The target is an ankyrin repeat domain-containing protein from Flavobacteriales.

Target sequence: MGQAEKNNEMEKSSQRVTLNNVSYPPKIILAWAKAIEGDKGFLKWLNENGYKELAMSVFAIYLKDDARNWLLENGYAHLMAMINAAEGNIPAQKWLLSNDMMTFFHIAMAVENERKSWDWLKKHCGLEIFILTKSIEKIKDKIDENHNDIHYFGRDL

Starting minibinder sequence: NEDDELDLLSVSDLSKESGVPISDEEIEKMSDEEMIRYIVEVLRANGVEVTEEDFDVDGYRNPSLFDMFEDLPTNIMIEVVLLLEKIKERRQ

This is the structural model for those sequences.
Amino acid sequence: MGQAEKNNEMEKSSQRVTLNNVSYPPKIILAWAKAIEGDKGFLKWLNENGYKELAMSVFAIYLKDDARNWLLENGYAHLMAMINAAEGNIPAQKWLLSNDMMTFFHIAMAVENERKSWDWLKKHCGLEIFILTKSIEKIKDKIDENHNDIHYFGRDL
Amino acid sequence: NEDDELDLLSVSDLSKESGVPISDEEIEKMSDEEMIRYIVEVLRANGVEVTEEDFDVDGYRNPSLFDMFEDLPTNIMIEVVLLLEKIKERRQ
Repeated sequence: MGQAEKNNEMEKSSQRVTLNNVSYPPKIILAWAKAIEGDKGFLKWLNENGYKELAMSVFAIYLKDDARNWLLENGYAHLMAMINAAEGNIPAQKWLLSNDMMTFFHIAMAVENERKSWDWLKKHCGLEIFILTKSIEKIKDKIDENHNDIHYFGRDL
Repeated sequence: NEDDELDLLSVSDLSKESGVPISDEEIEKMSDEEMIRYIVEVLRANGVEVTEEDFDVDGYRNPSLFDMFEDLPTNIMIEVVLLLEKIKERRQ
């Protein structure tokens, strides 16, 4: 798809999602972290109260292709890029840097065990972002440990 | 949709898991200094050595707090963040 469609998607996204998407209120970041860790109540709340993209990002972390496609199709490529980058996808890591999405980049690289990115988050972000990053790390680690039984974490999502 | 507010991030609910139970009514009556003392109590109950002086009057940023929190359960970290945000809102 051409640059005009990307520009239109960017314009639409900047009304709901900024260049630094983790500008959500702290309580929303914390709800997101709880949902990532498997709390269905917070997941349902996000989906129903204007944060559907965060709920879909949880499903995407749990490897649900429909949610991954939804994020890309609905102007949330930056969330999908963070998730892919946290899975080790180098093009996604470069995309985040190229688009100046430094918080998402460092979240992803911290999940990938880059000490410098943990230091960056501690220096430039609040505790809520640290908590979010730890939640993503925990779930990615559990998914890696249970590669033969994805249902342990994603069955109820 | 009977209830638009989930039991979203309630300090009283989280406090049951942190081992220092407290009601929402008690929290609302607390001064900022009392809330900081409560935060210290919560952290100490969970194995973190802190004092009230580790939380400056602005309540926020001591980089060493991230290191102290690193191994805490998520719910305990969330309870502390919610209380710190409440102090921040009161000071504005």

All structures and outcomes here are computed, so they are plausible predictions that no measurement has confirmed.

## Round 1: position 88

Lys88→Arg, in the binder's fifth helix, comes out ahead in the prediction and becomes the template. Neither side chain keeps in contact with the target. Elsewhere, binder Arg61 settles against target Gly126, and binder Glu70 gains a salt bridge to target Lys122, so the benefit may be indirect.

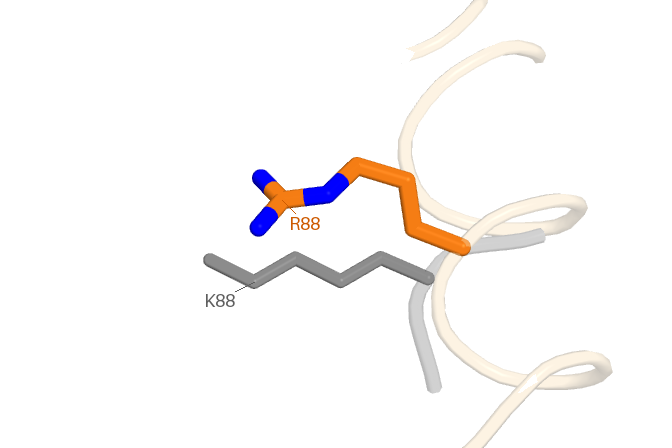
Lys88→Arg, with the old side chain gray and the new one orange; target residues, otherwise blue, are too distant to appear. These views use one predicted model apiece and draw its polar contacts as dashes; some don't hold up in repeat predictions, and the text doesn't count them.

## Round 2: positions 67 and 69

With Asp67→Glu and Phe69→His in the fourth helix, the modelled interaction gets weaker, and the template stays. Glu67 preserves the salt bridge to target Lys122, although binder Glu70 loses its own. His69 gives up the phenylalanine's contact with target Leu127. Losing that hydrophobic pairing is a plausible cause, but neither edit is tested alone.

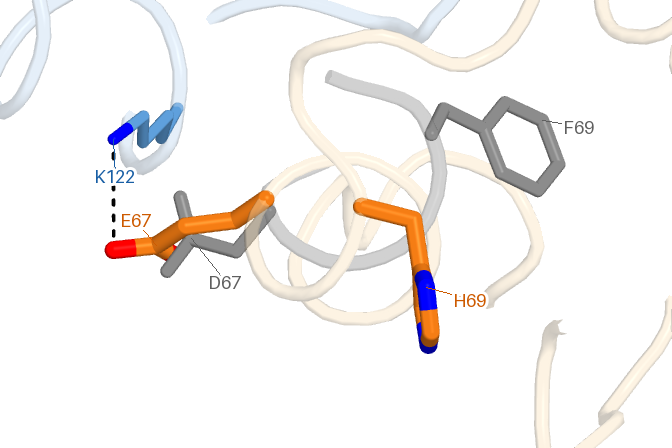
Asp67→Glu and Phe69→His with target Lys122, the old binder overlaid on the new pose.

## Round 3: positions 9 and 70

Leu9→Ile in the N-terminal loop and Glu70→Asn in the fourth helix send computed binding sharply down, and both are dropped. Ile9 still meets target Leu30 and Phe42 but trades Lys27 for Ala31. Uncharged Asn70 loses the salt bridge to target Lys122 and only grazes Phe130 and Lys134. The altered branching, the lost charge or both could be responsible.

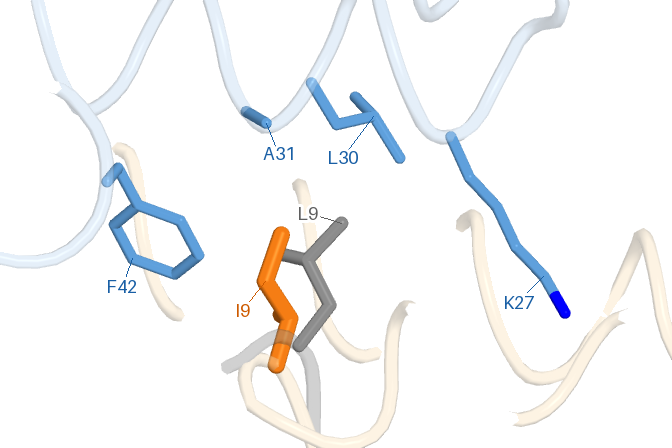
Leu9→Ile among target Lys27, Leu30, Ala31 and Phe42.

## Round 4: positions 27 and 85

Ile27→Val in the second helix and Glu85→Leu in the fifth make the modelled interaction stronger, and both enter the template. Binder position 27 has no lasting target contact either way. Glu85 sits near the similarly charged target Glu128, whereas Leu85 rests against target Pro26. Binder Tyr60 also gains a hydrogen bond to target Glu128. Replacing repulsion with nonpolar contact is a reasonable explanation, though the valine's share is unknown.

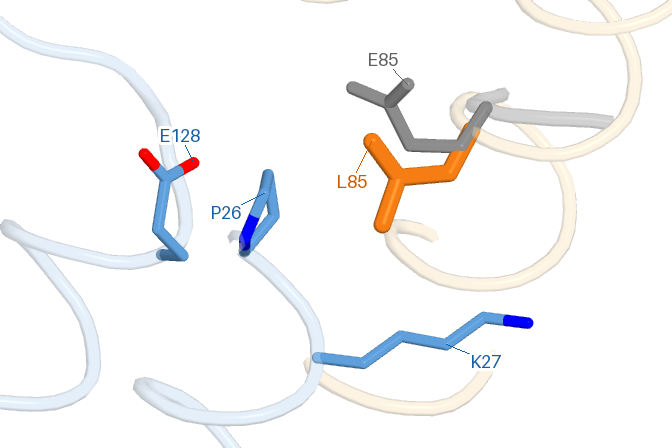
Glu85→Leu beside target Pro26, Lys27 and Glu128.

## Round 5: positions 50 and 75

After Val50→Ala in a loop and Asn75→Asp in the fifth helix, computed binding goes up, and both are carried forward. Position 50 engages no target residue consistently. At position 75, a hydrogen bond to target Lys34 becomes a salt bridge, which plausibly suits the lysine's positive charge, although the edits are not separated. Binder Arg61 also gains a hydrogen bond to the backbone of target His124, and binder Phe69 reaches target Phe130.

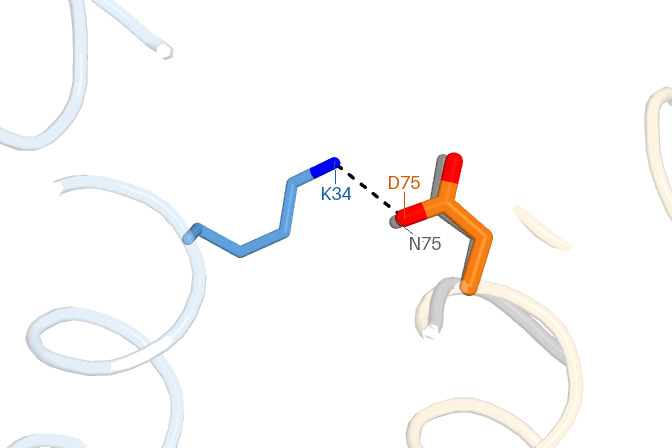
Asn75→Asp with target Lys34, the old binder overlaid on the new pose.

## Round 6: position 78

Ile78→Phe, in the fifth helix, comes out behind in the prediction and is not kept. The isoleucine nestles among target Leu30, Lys34 and Ile131, and the ring adds Ala33 to these. However, binder Thr74 loses its hydrogen bond to target Lys138, binder Leu82 leaves target Leu30, and binder Asp75 approaches the like-charged target Glu37. The extra bulk seems to disturb how the helix sits.

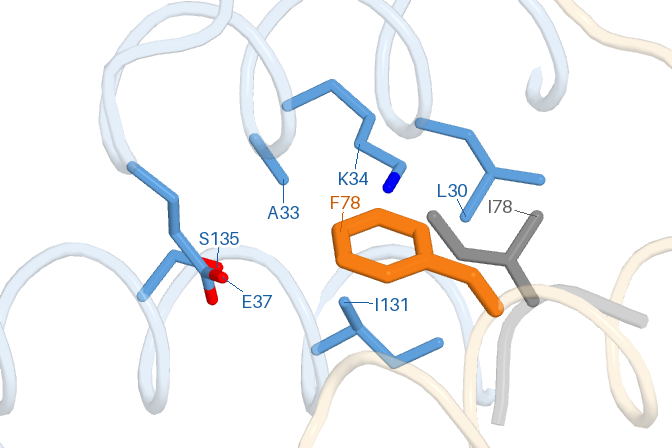
Ile78→Phe among target Leu30, Ala33, Lys34, Glu37, Ile131 and Ser135.

## Round 7: positions 1 and 8

Asn1→Ser and Leu8→Ile, in the N-terminal loop, leave computed binding about level, so the template stands. Position 1 has no stable contact before or after, and Ile8 lies against target Phe42 and Trp45 as leucine does. Binder Arg61 loses its bond to target His124 without evident cost.

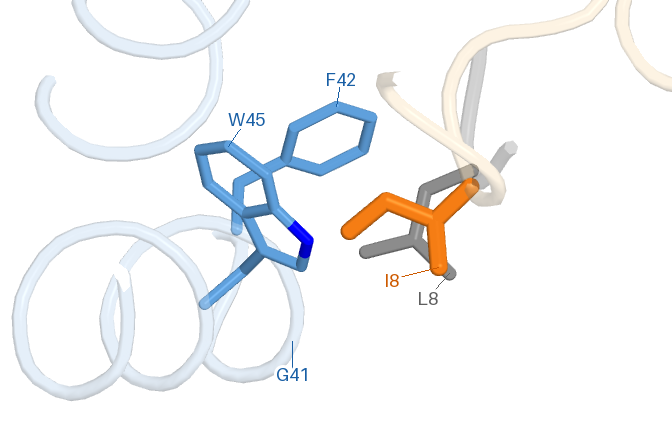
Leu8→Ile beside target Gly41, Phe42 and Trp45.

## Round 8: positions 5 and 9

With Glu5→Asp and Leu9→Gly in the same loop, the modelled interaction gets much weaker, and both are discarded. The shorter Asp5 lets go of target Trp45. Leu9 leans on target Lys27 and Phe42, while glycine only brushes Phe42. Removing the leucine side chain probably leaves hydrophobic surface uncovered and loosens the loop, though Asp5 may contribute to the drop.

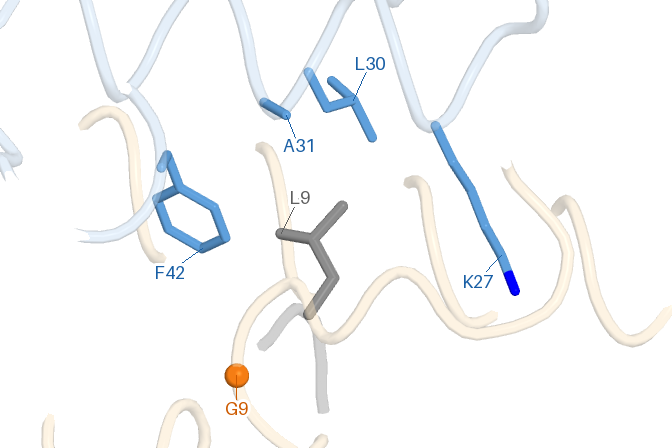
Leu9→Gly with target Lys27, Leu30, Ala31 and Phe42.

## Round 9: position 84

Leu84→Glu, in the fifth helix, brings computed binding down, so the template keeps leucine. Both residues only skim target Leu127, and direct contact explains little. Elsewhere, binder Tyr60 and Phe69 lose their packing with target Glu128 and Phe130, respectively. A charge may be unwelcome at this nonpolar edge.

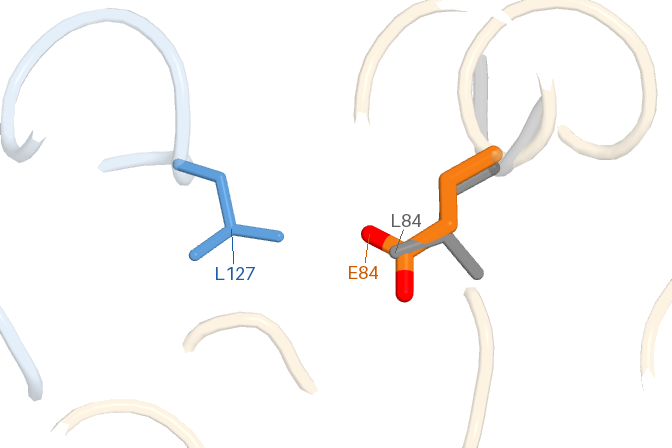
Leu84→Glu near target Leu127.

## Round 10: positions 8 and 60

The loop edits Leu8→Glu and Tyr60→Glu roughly tie with the template in the prediction and are not adopted. Glu8 holds on to target Phe42 but not Trp45. Glu60 exchanges the tyrosine's contacts with target Gly126 and Glu128, including the hydrogen bond, for contact with Leu127, and puts a negative charge near Glu128. These changes look unfavorable, so the contacts do not explain the tie.

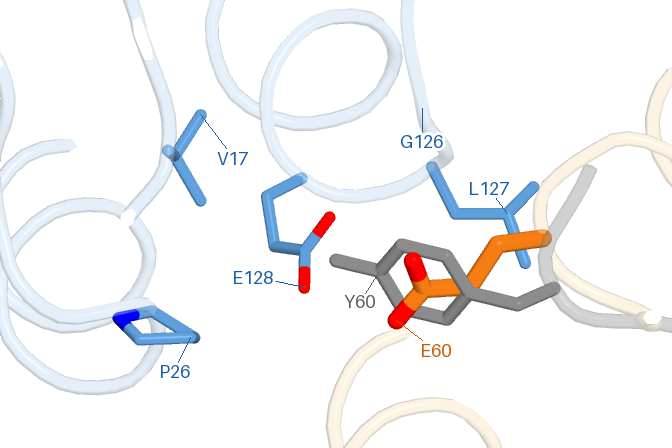
Tyr60→Glu with target Val17, Pro26, Gly126, Leu127 and Glu128.

## Round 11: position 3

Asp3→His makes no appreciable difference to the modelled interaction, and the template is unchanged. The aspartate has only a glancing contact with target Lys27, and histidine has none that persists, consistent with a peripheral loop position.

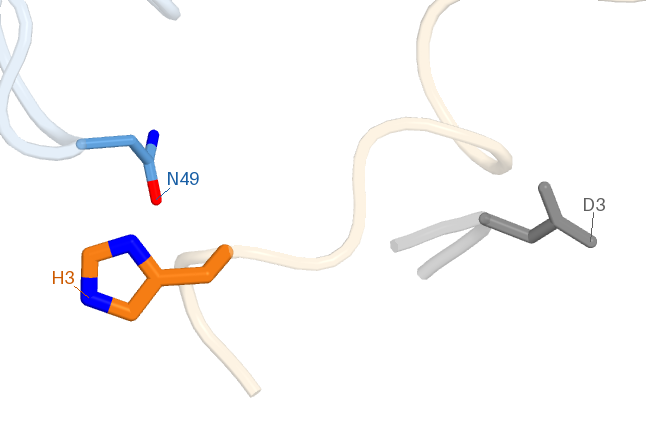
Asp3→His with target Asn49, the old binder overlaid on the new pose.

## Round 12: position 78

Ile78→Tyr comes out far behind in the prediction, and isoleucine stays. Tyrosine retains the old contacts, adds target Ala33 and Glu37, and hydrogen-bonds to Glu37 and the Lys34 backbone. Meanwhile, binder Thr74 loses its hydrogen bonds to target Glu37 and Lys138. As with phenylalanine, a large ring appears to gain contacts at its neighbor's expense, and the hydroxyl may also compete for target Glu37.

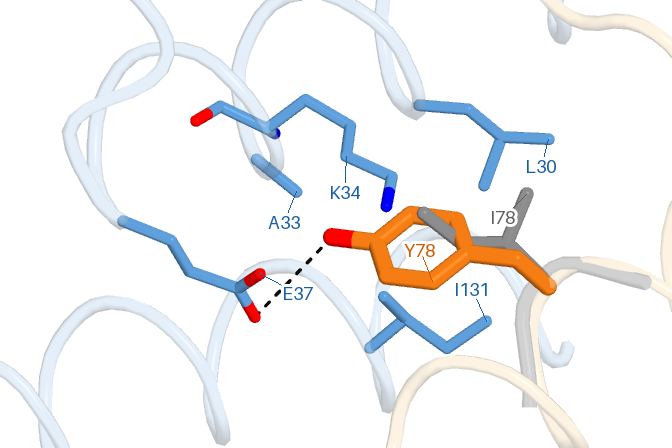
Ile78→Tyr among target Leu30, Ala33, Lys34, Glu37 and Ile131.

## Round 13: positions 6 and 66

With Leu6→Met in the N-terminal loop and Phe66→Tyr in the fourth helix, computed binding holds about steady, and neither is kept. Met6 stays against target Lys27 and Trp45, swapping Ala31 for Ile28. Tyr66 retains target Lys122, Leu127 and Phe130, loses Gly126, and hydrogen-bonds to the Cys125 backbone. Most of the packing survives, which may explain the even result.

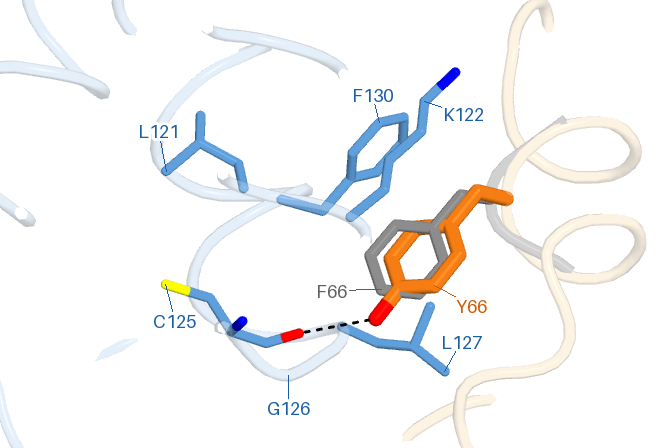
Phe66→Tyr among target Leu121, Lys122, Cys125, Gly126, Leu127 and Phe130.

## Round 14: positions 6 and 92

Leu6→Asp and Gln92→Asn leave the modelled interaction much as it is, and the template remains. Asp6 replaces the leucine's packing against target Lys27, Ala31 and Trp45 with a salt bridge to Lys27, possibly a fair exchange. At the binder's C-terminus, Asn92 lightly meets target Ser14, where glutamine has no regular partner.

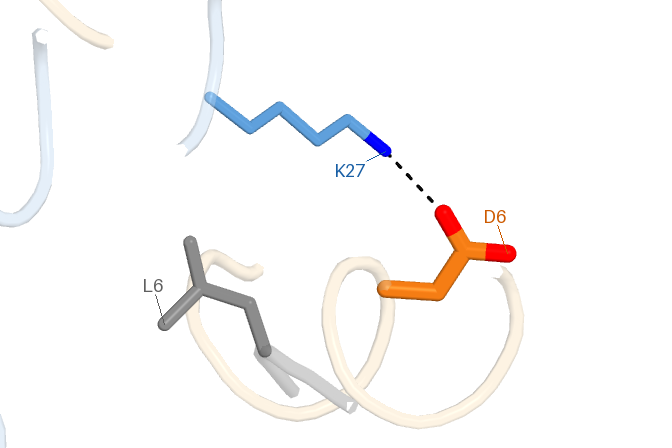
Leu6→Asp with target Lys27, the old binder overlaid on the new pose.

## Round 15: positions 5 and 60

Glu5→Gly and Tyr60→Phe finish about even in the prediction and are not carried forward. Position 5's contact with target Trp45 becomes marginal. Phe60, lacking the hydroxyl, loses the hydrogen bond to target Glu128 and the packing there and at Gly126, merely grazing Leu127. Neither original loop side chain seems essential.

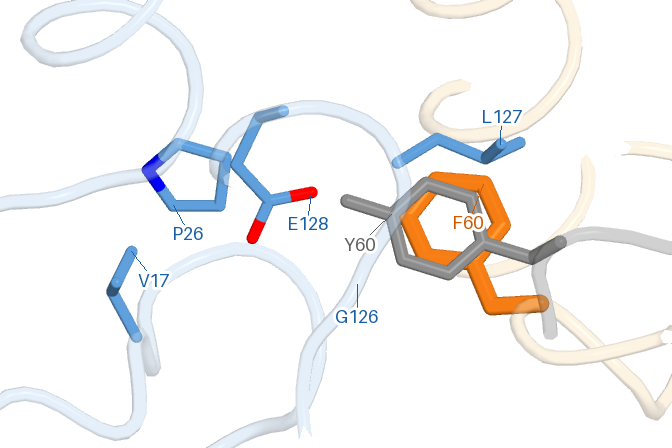
Tyr60→Phe with target Val17, Pro26, Gly126, Leu127 and Glu128.

## Round 16: positions 6 and 9

Under Leu6→Lys and Leu9→Arg, computed binding goes down, so the template keeps both leucines. Lys6 loses target Lys27 and Ala31 and scarcely reaches Trp45, while Arg9 retains target Phe42 but loses Lys27. Binder Leu8 also comes away from target Trp45. Positive charges probably suit this nonpolar patch and its bordering lysine poorly, though the edits cannot be judged separately.

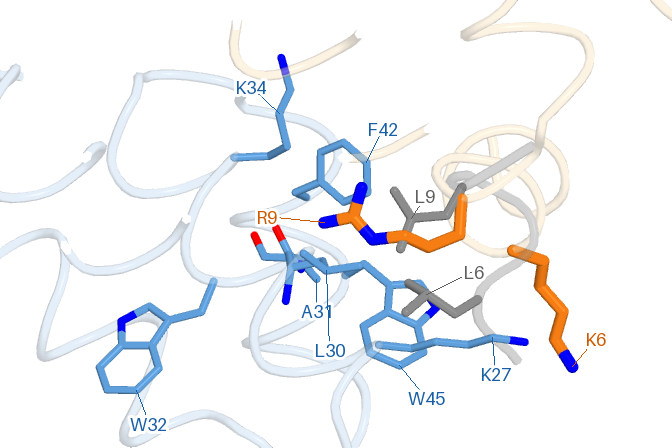
Leu6→Lys and Leu9→Arg with target residues including Lys27, Ala31, Phe42 and Trp45.

## The resulting design

The best design is the template from round 5, which comes out far ahead of the start in the prediction and has a confidently modelled interface. It carries Ile27→Val, Val50→Ala, Asn75→Asp, Glu85→Leu and Lys88→Arg.

Final sequence: NEDDELDLLSVSDLSKESGVPISDEEVEKMSDEEMIRYIVEVLRANGVEATEEDFDVDGYRNPSLFDMFEDLPTDIMIEVVLLLLKIRERRQ

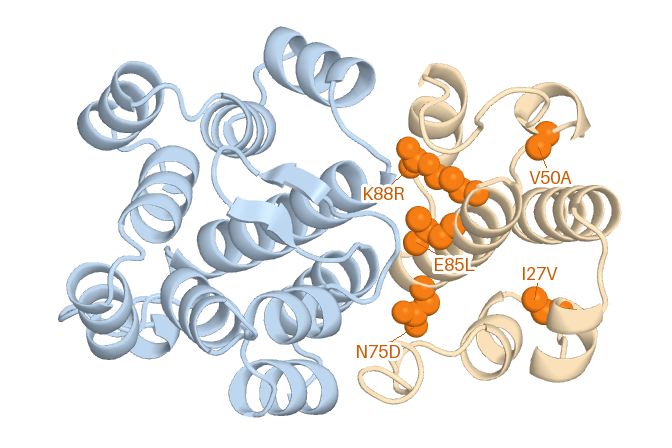
The final complex, with the target pale blue, the binder pale orange and side chains that differ from the start as orange spheres.

## What the target wants

Along the binder's fifth helix, the predictions favor aliphatic side chains: Ile78 against target Leu30, Lys34 and Ile131, flanked by the binder's untested Met77, Val81 and Leu82. They also favor Leu85 by target Pro26 and Asp75 opposite target Lys34, although each arrives with a second edit. Binder Arg88 helps despite lacking a stable contact.

On the fourth helix, the favored design has aromatic Phe66 and Phe69 over target Leu127 and Phe130, and an acid at binder position 67 facing target Lys122. In the binder's N-terminal loop, Leu9 looks worth keeping: every replacement loses contact with target Lys27 and falls behind in the prediction, though always alongside another edit. Binder positions 1, 3, 8, 60 and 92 appear tolerant of the changes tried.

The predictions argue against aromatic rings at binder position 78, glutamate at 84 and probably 85, and positive charges at 6 and 9 together. They favor preserving binder Thr74's hydrogen bonds to target Glu37 and Lys138 over adding contacts with a bulkier neighbor.